A minibinder against an alphaproteobacterial enoyl-(acyl carrier protein) reductase

The starting design was a 64-residue minibinder that laid its second strand alongside a strand of the target, an enoyl-(acyl carrier protein) reductase from Alphaproteobacteria, with its two helices resting on target helices to either side. All structures and outcomes described here were computed, and no affinity was measured.

Target sequence, possibly one domain of the enzyme: MTSPSISRTSSRRSCTYARALATEYGRDGIRANAICPGSVRTAAWDHRIEKDPDIIARVSRLYPLGRLVEPTEVANAAVFLASPLSSGITGTALPVDAGLTAGNLSFIEQIA

Starting binder: GGLIIRIGKNIFIFSNDFSPEEQEEIKEAILEAYRRYLEENGEEEEEEDFEVLSFDELEELFLN

In silico complex, binder last:
Amino acid sequence: MTSPSISRTSSRRSCTYARALATEYGRDGIRANAICPGSVRTAAWDHRIEKDPDIIARVSRLYPLGRLVEPTEVANAAVFLASPLSSGITGTALPVDAGLTAGNLSFIEQIA
Amino acid sequence: GGLIIRIGKNIFIFSNDFSPEEQEEIKEAILEAYRRYLEENGEEEEEEDFEVLSFDELEELFLN
Repeated sequence: MTSPSISRTSSRRSCTYARALATEYGRDGIRANAICPGSVRTAAWDHRIEKDPDIIARVSRLYPLGRLVEPTEVANAAVFLASPLSSGITGTALPVDAGLTAGNLSFIEQIA
Repeated sequence: GGLIIRIGKNIFIFSNDFSPEEQEEIKEAILEAYRRYLEENGEEEEEEDFEVLSFDELEELFLN
């Protein structure tokens, strides 16, 4: 399993597709990018919150911004990447994850 | 099972394994934000500017 797990494979697969599309079709004006959200605060969380009212607070501690990503934040990133403001951005992976992948908060908790 | 969205000549490939309900929620948020962007910039939405793709459709259209 030095190969990625299905979760890690999805992330690498998304990045690989974005790079391939950008390389192959950039001359046609096509831009392709991966968007890598963390846990997004969707309605899917409502059942978990009902069962455990403190779950959001606990999970949020894993995120440097202290919260989960909202659907609107993912959406705004997508529109930014679709707009002329990002015209030079293609073939990349953009984390929209409230800082989850920037550092290792879980490592810090383990040594605290 | 990830979400793939095209807006014009831009392809977005999401790394998350969203449930079908989550995919719909994210898709609607993107469409709403895109329509707001168009309105704020005085642009009209063109037919087929926004499309959800499967991986098979992506491969057929772009990767031969």

Binder Lys9, Ile11, Ile13 and Ser15 formed backbone hydrogen bonds with target Arg31, Asn33 and Ile35. The binder's first helix covered the target from Pro71 to Ser83, and its second met target Tyr17, Leu21 and Tyr25. Each mutant was compared with the parent, the best design up to that point. Mutated positions are always the binder's.

The first mutant was K9Q+E22Y. Loop residue Lys9 had hydrogen-bonded to the backbone of target Asp28, and Glu22, in the first helix, to target Thr42. The predicted verdict was a loss. Neither bond survived, although Tyr22 lay against target Val40 and Thr42. Nonpolar contact apparently did not make up for the missing polar links.

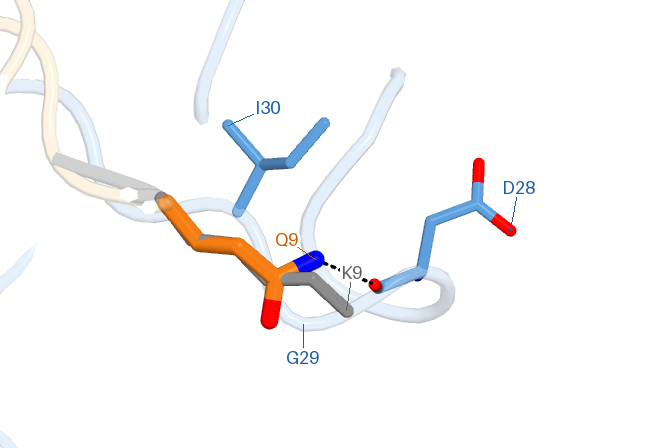
K9Q near target Asp28, Gly29 and Ile30, with the old side chain gray, the new one orange and target residues blue. Dashes in these pictures mark polar contacts in a single prediction; the description keeps to bonds found in a majority of the models.

In I13F+N16K, strand residue Ile13 had touched target Ser14, Tyr17 and Ala18, while loop residue Asn16 had bonded to the backbone of target Pro37 and Gly38. The pair was a probable improvement and became the parent. Phe13 reached further, to target Leu21 and Ala34, whereas Lys16 gave up the hydrogen bonds and simply rested on Pro37. Better filling between the target's helix and strand is a plausible cause, though the two mutations came together.

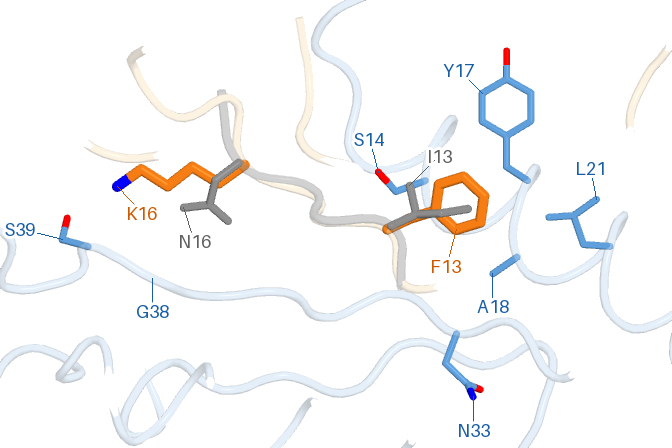
I13F+N16K with target Ser14, Tyr17, Ala18, Leu21 and Gly38.

K9Y+F13W+F14K replaced Lys9, Phe13 and the next strand residue, Phe14, which had lain on target Ile35 and Val74. This binder was predicted to bind much worse. Tyr9 kept only its backbone pairing, Trp13 bonded to target Ser14 but lost Ala34, and Lys14 brought a charge to a nonpolar patch. Binder residues 11 and 12 also lost contacts, suggesting a disturbance along the strand.

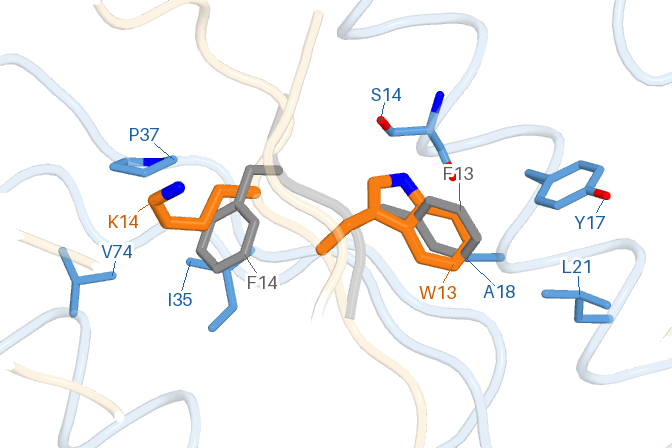
F13W and F14K with target Ser14, Tyr17, Leu21, Ile35 and Val74.

K9P+F13Y+E25D again changed Lys9 and Phe13, along with first-helix Glu25, which had contacted target Thr42 and the Ala43 backbone. With these mutations, the modelled hold on the target loosened greatly. Tyr13 and Asp25 kept their predecessors' partners, but Pro9 lost target Asp28, Gly29 and Ile30. Proline may have strained the loop, and the tyrosine hydroxyl may have been unwelcome in a largely nonpolar site.

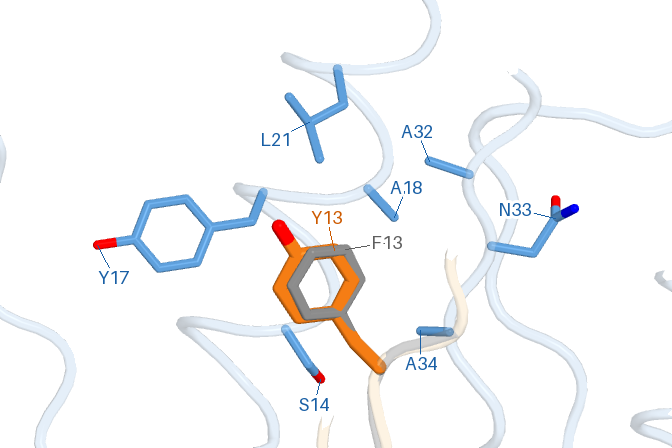
F13Y with target Ser14, Tyr17, Ala18, Leu21 and Ala34.

K16Y+E21M altered Lys16, which lay on target Pro37, and first-helix Glu21, which had no steady partner. The variant was computed to be about as good as the parent. Tyr16 spread onto target Gly38 and Ser39, and Met21 stayed out of the interface. Extra contact with this target loop seemed to be worth little.

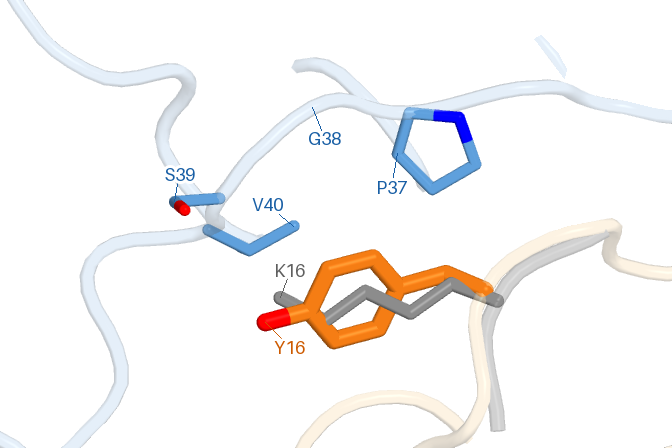
K16Y with target Pro37, Gly38, Ser39 and Val40.

F13I+A33F returned Phe13 to isoleucine and enlarged first-helix Ala33, which had touched target Ala75. After these changes, the predicted affinity was lower. Phe33 added target Thr72 and Asn76, but Ile13 fell short of Leu21 and Ala34. This supported a role for the Phe13 ring, although bulk at position 33 may also have cost something.

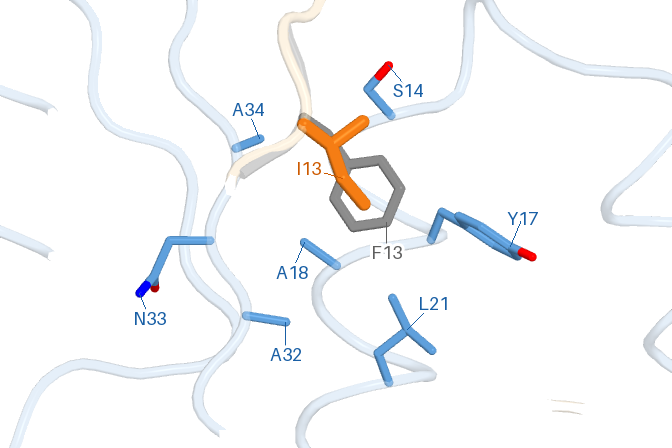
F13I with target Ser14, Tyr17, Ala18, Leu21 and Ala34.

F13H+I26V exchanged that same ring and shortened Ile26, a first-helix residue resting on target Pro71. The calculation registered a loss. His13 bonded to the backbone of target Ser14 but missed Leu21, while Val26 left Pro71 and only grazed Val74. Both substitutions reduced nonpolar coverage, which probably outweighed the new bond.

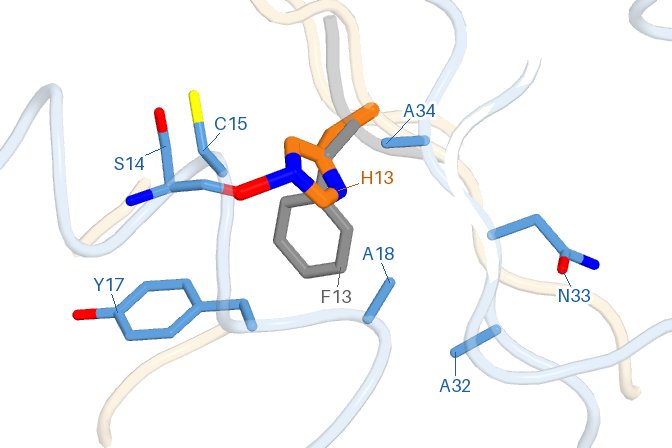
F13H with target Ser14, Tyr17, Ala18 and Ala34.

In A29Q+I30Q+L63I, first-helix Ala29 had touched target Pro71, binder Ile30 had covered target Ala75 and Ala78, and Leu63, near the binder's end, had met target Tyr17 and Leu21. The set was a probable impairment, and a large one. Gln29 kept Pro71, but Gln30 lost Ala78 while bonding to the backbone of target Val74, and Ile63 merely brushed target Tyr25. Nonpolar packing had thinned on both flanks, a likely reason for the decline.

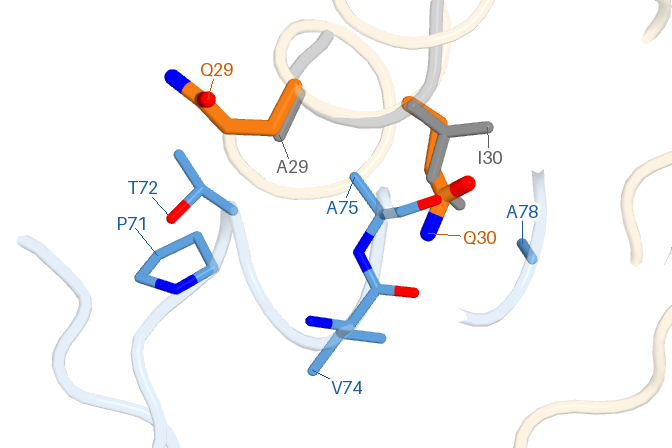
A29Q and I30Q with target Pro71, Val74, Ala75 and Ala78.

F12L+S15A+F55W changed strand residue Phe12, which lay on target Ala78, Leu81 and Ala82; loop residue Ser15, beside target Ser11 and Cys36; and second-helix Phe55, on target Tyr17. The resulting binder was expected to bind better and became the parent. Leu12 retained Ala78 and Leu81, Ala15 kept the same neighbors, and Trp55 added target Arg13, which also formed a salt bridge with binder Glu59. Shedding a hydroxyl at position 15 or improving the fit at 12 or 55 could have helped, but no mutation was isolated.

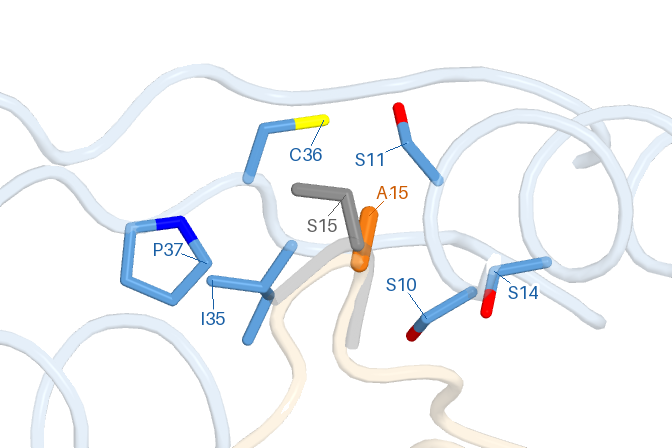
S15A with target Ser11, Ser14, Ile35 and Cys36.

In I11E+D17K+Y37F, strand residue Ile11 had touched target Leu21 and Ala32, loop residue Asp17 had bonded to target Ser10, and first-helix Tyr37 had covered target Val79 and Ser83. The modelled hold loosened. Phe37 preserved its contacts, but Glu11 lost Leu21 and Lys17 lost the hydrogen bond. A carboxylate was probably a poor occupant of the nonpolar site at position 11, even with the backbone pairing intact.

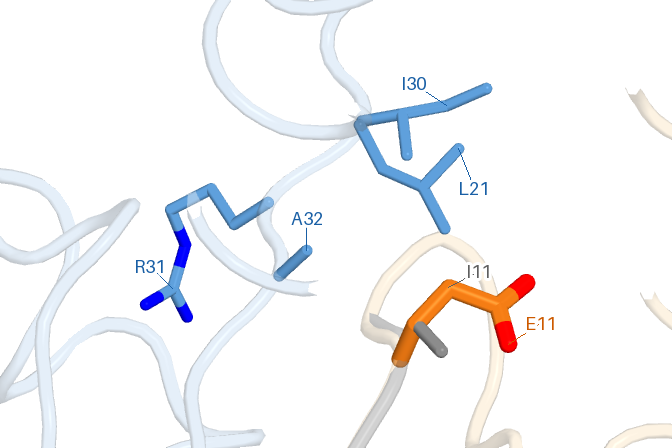
I11E with target Leu21, Ile30, Arg31 and Ala32.

D17E+W55E lengthened Asp17, the partner of target Ser10, and replaced Trp55, which lay on target Arg13 and Tyr17. The variant was judged inconsequential for predicted binding. Glu17 kept the bond to Ser10, while Glu55 formed a salt bridge with Arg13 and a hydrogen bond with Tyr17. Polar pairing could apparently stand in for a ring here.

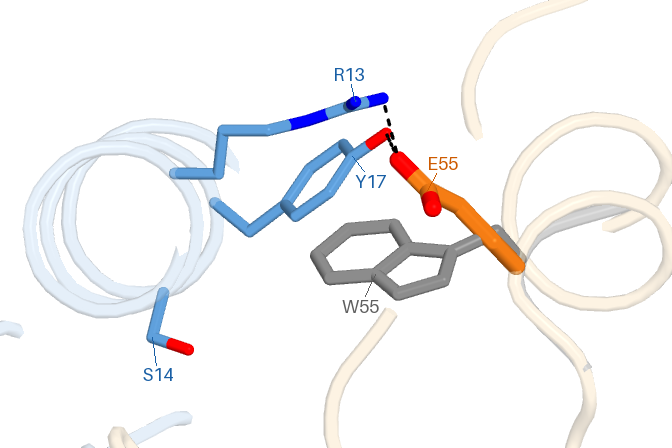
W55E with target Arg13, Ser14 and Tyr17.

L12Y+F62N replaced Leu12, on target Ala78 and Leu81, and second-helix Phe62, on target Leu21, Tyr25 and Ile30. Afterward, the computed affinity was much lower. Tyr12 shifted to target Ile35 and Ala82, and Asn62 had no lasting contact. Uncovering the patch beneath position 62 was a likely cost, perhaps compounded by the hydroxyl at 12.

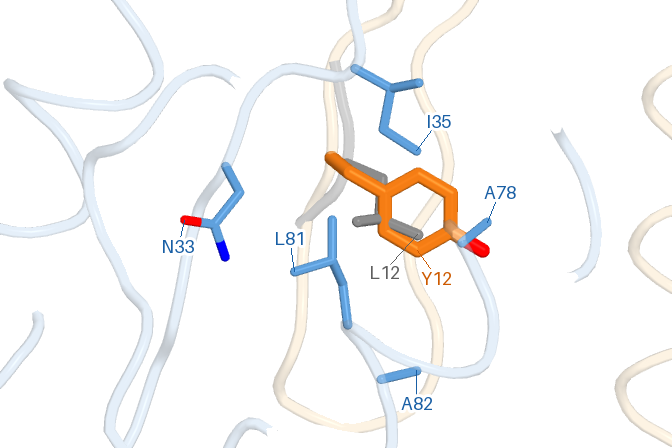
L12Y with target Ile35, Ala78, Leu81 and Ala82.

In N10R+L58S, strand residue Asn10 had bonded to target Arg31 and the Ala82 backbone, and second-helix Leu58 had leaned on target Tyr17. The prediction came out as a loss. Arg10 kept the Ala82 bond but placed its positive charge near Arg31, and Ser58 scarcely reached Tyr17. Repulsion and reduced packing could each have contributed.

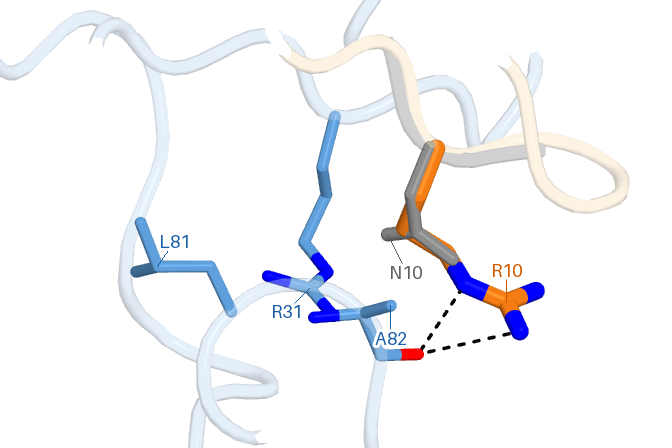
N10R with target Arg31, Leu81 and Ala82.

I7L+A15F+I30M changed first-strand Ile7, on target Ala82; Ala15, beside target Ser11 and Cys36; and binder Ile30, on target Ala75 and Ala78. Together they were a probable impairment of large size. Leu7 and Met30 kept the same partners, while Phe15 also met target Arg12 and Ser14. No loss of contact explained the result, but the ring may have crowded the space beside the target helix.

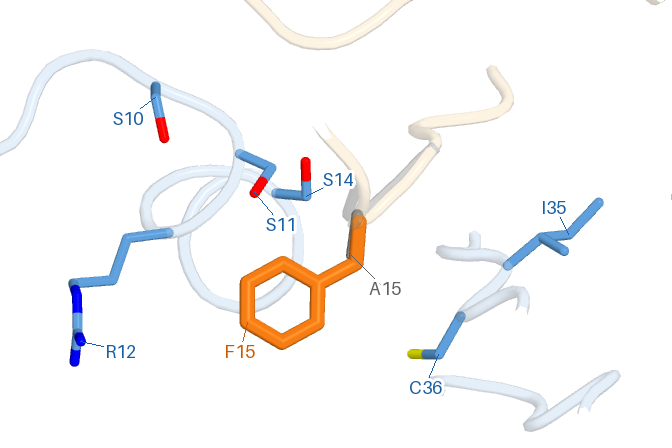
A15F with target Ser11, Arg12, Ser14 and Cys36.

A15V+W55Y made a smaller enlargement of Ala15 and swapped the Trp55 ring that lay on target Arg13 and Tyr17. The binder was predicted to bind about as before. Val15 added target Ile35 to its packing, and Tyr55 kept both partners and bonded to target Ser14. Position 15 seemed to have room for a modest side chain, and position 55 again appeared permissive.

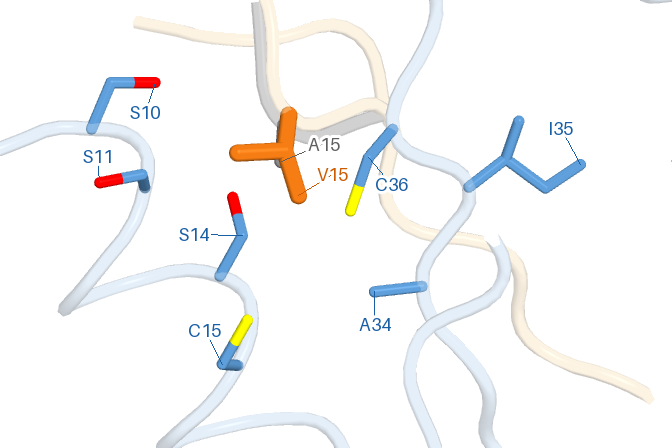
A15V with target Ser11, Ile35 and Cys36.

D17E+E59D altered Asp17, bonded to target Ser10, and second-helix Glu59, paired with target Arg13. The modelled hold was essentially unchanged. Glu17 again kept its bond, while Asp59 traded the salt bridge for a hydrogen bond to target Tyr17. That bridge therefore seemed replaceable.

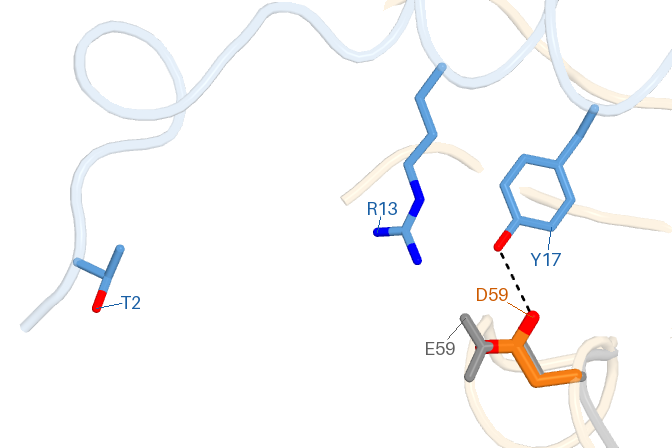
E59D with target Thr2, Arg13 and Tyr17.

A29V+F62Y enlarged Ala29, on target Pro71, and added a hydroxyl to Phe62, on target Leu21, Tyr25 and Ile30. The variant made little computed difference. Val29 gained target Thr72, and Tyr62 lost target Ile30 but still covered Leu21 and Tyr25. Unlike asparagine, tyrosine preserved the ring, which may have been what mattered.

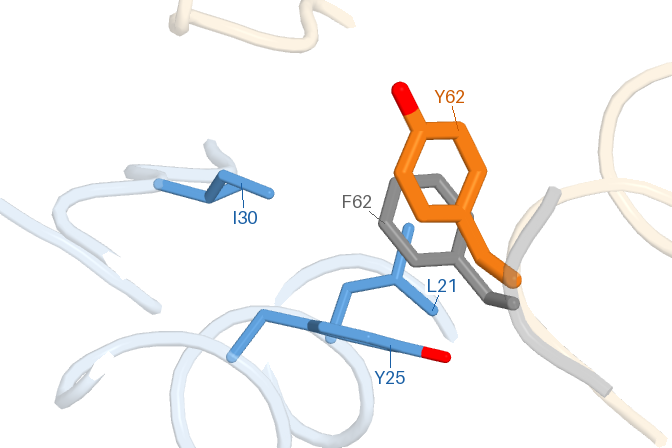
F62Y with target Leu21, Tyr25 and Ile30.

F13W+L58E enlarged Phe13, lodged between the target's helix and strand, and put a charge in place of Leu58, on target Tyr17. After this pair, the expected affinity was lower. Trp13 kept all the partners of phenylalanine, but Glu58 lost steady contact, and binder residues 55 and 59 let go of target Arg13. The second helix may have been unsettled by the missing leucine, the bulkier ring, or both.

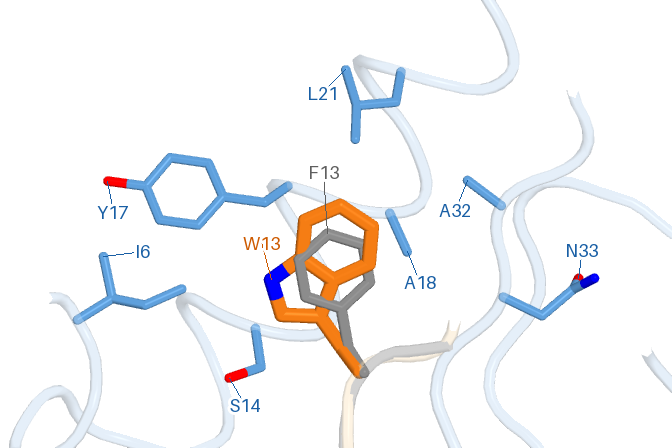
F13W with target Ser14, Tyr17, Ala18 and Leu21.

The best design overall carried F12L+I13F+S15A+N16K+F55W. It was predicted to bind better than the start, with a confidently modelled interface.

Final binder: GGLIIRIGKNILFFAKDFSPEEQEEIKEAILEAYRRYLEENGEEEEEEDFEVLSWDELEELFLN

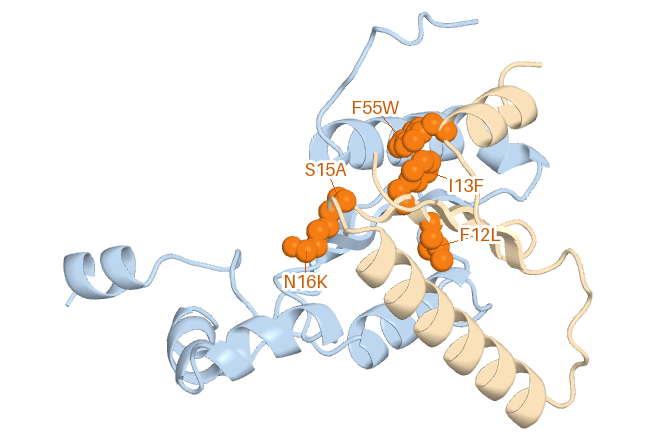
The final complex, with the target pale blue, the binder pale orange and the side chains that differ from the start as orange spheres.

Because every mutant combined mutations, the preferences at single positions remain inferences. The predictions favored a binder strand paired with target Arg31 through Ile35 and carrying nonpolar side chains: Ile11 by target Leu21, Leu12 on Ala78 and Leu81, Phe13 against Tyr17, Ala18 and Leu21, and Phe14 on Ile35 and Val74. Every mutant that replaced Phe13 fared worse. Position 15 suited alanine or valine, and binder Lys9 and Asn10 were best kept for their hydrogen bonds.

On the flanks, the predictions favored isoleucine at binder positions 26 and 30, leucine at 58, and an aromatic ring at 62 over target Leu21 and Tyr25. Positions 16, 55 and 59 allowed more freedom. They argued against charges at 11, 14 or 58, a positive residue beside target Arg31, a large ring at 15, and polar side chains in place of the nonpolar packing at 30 and 62.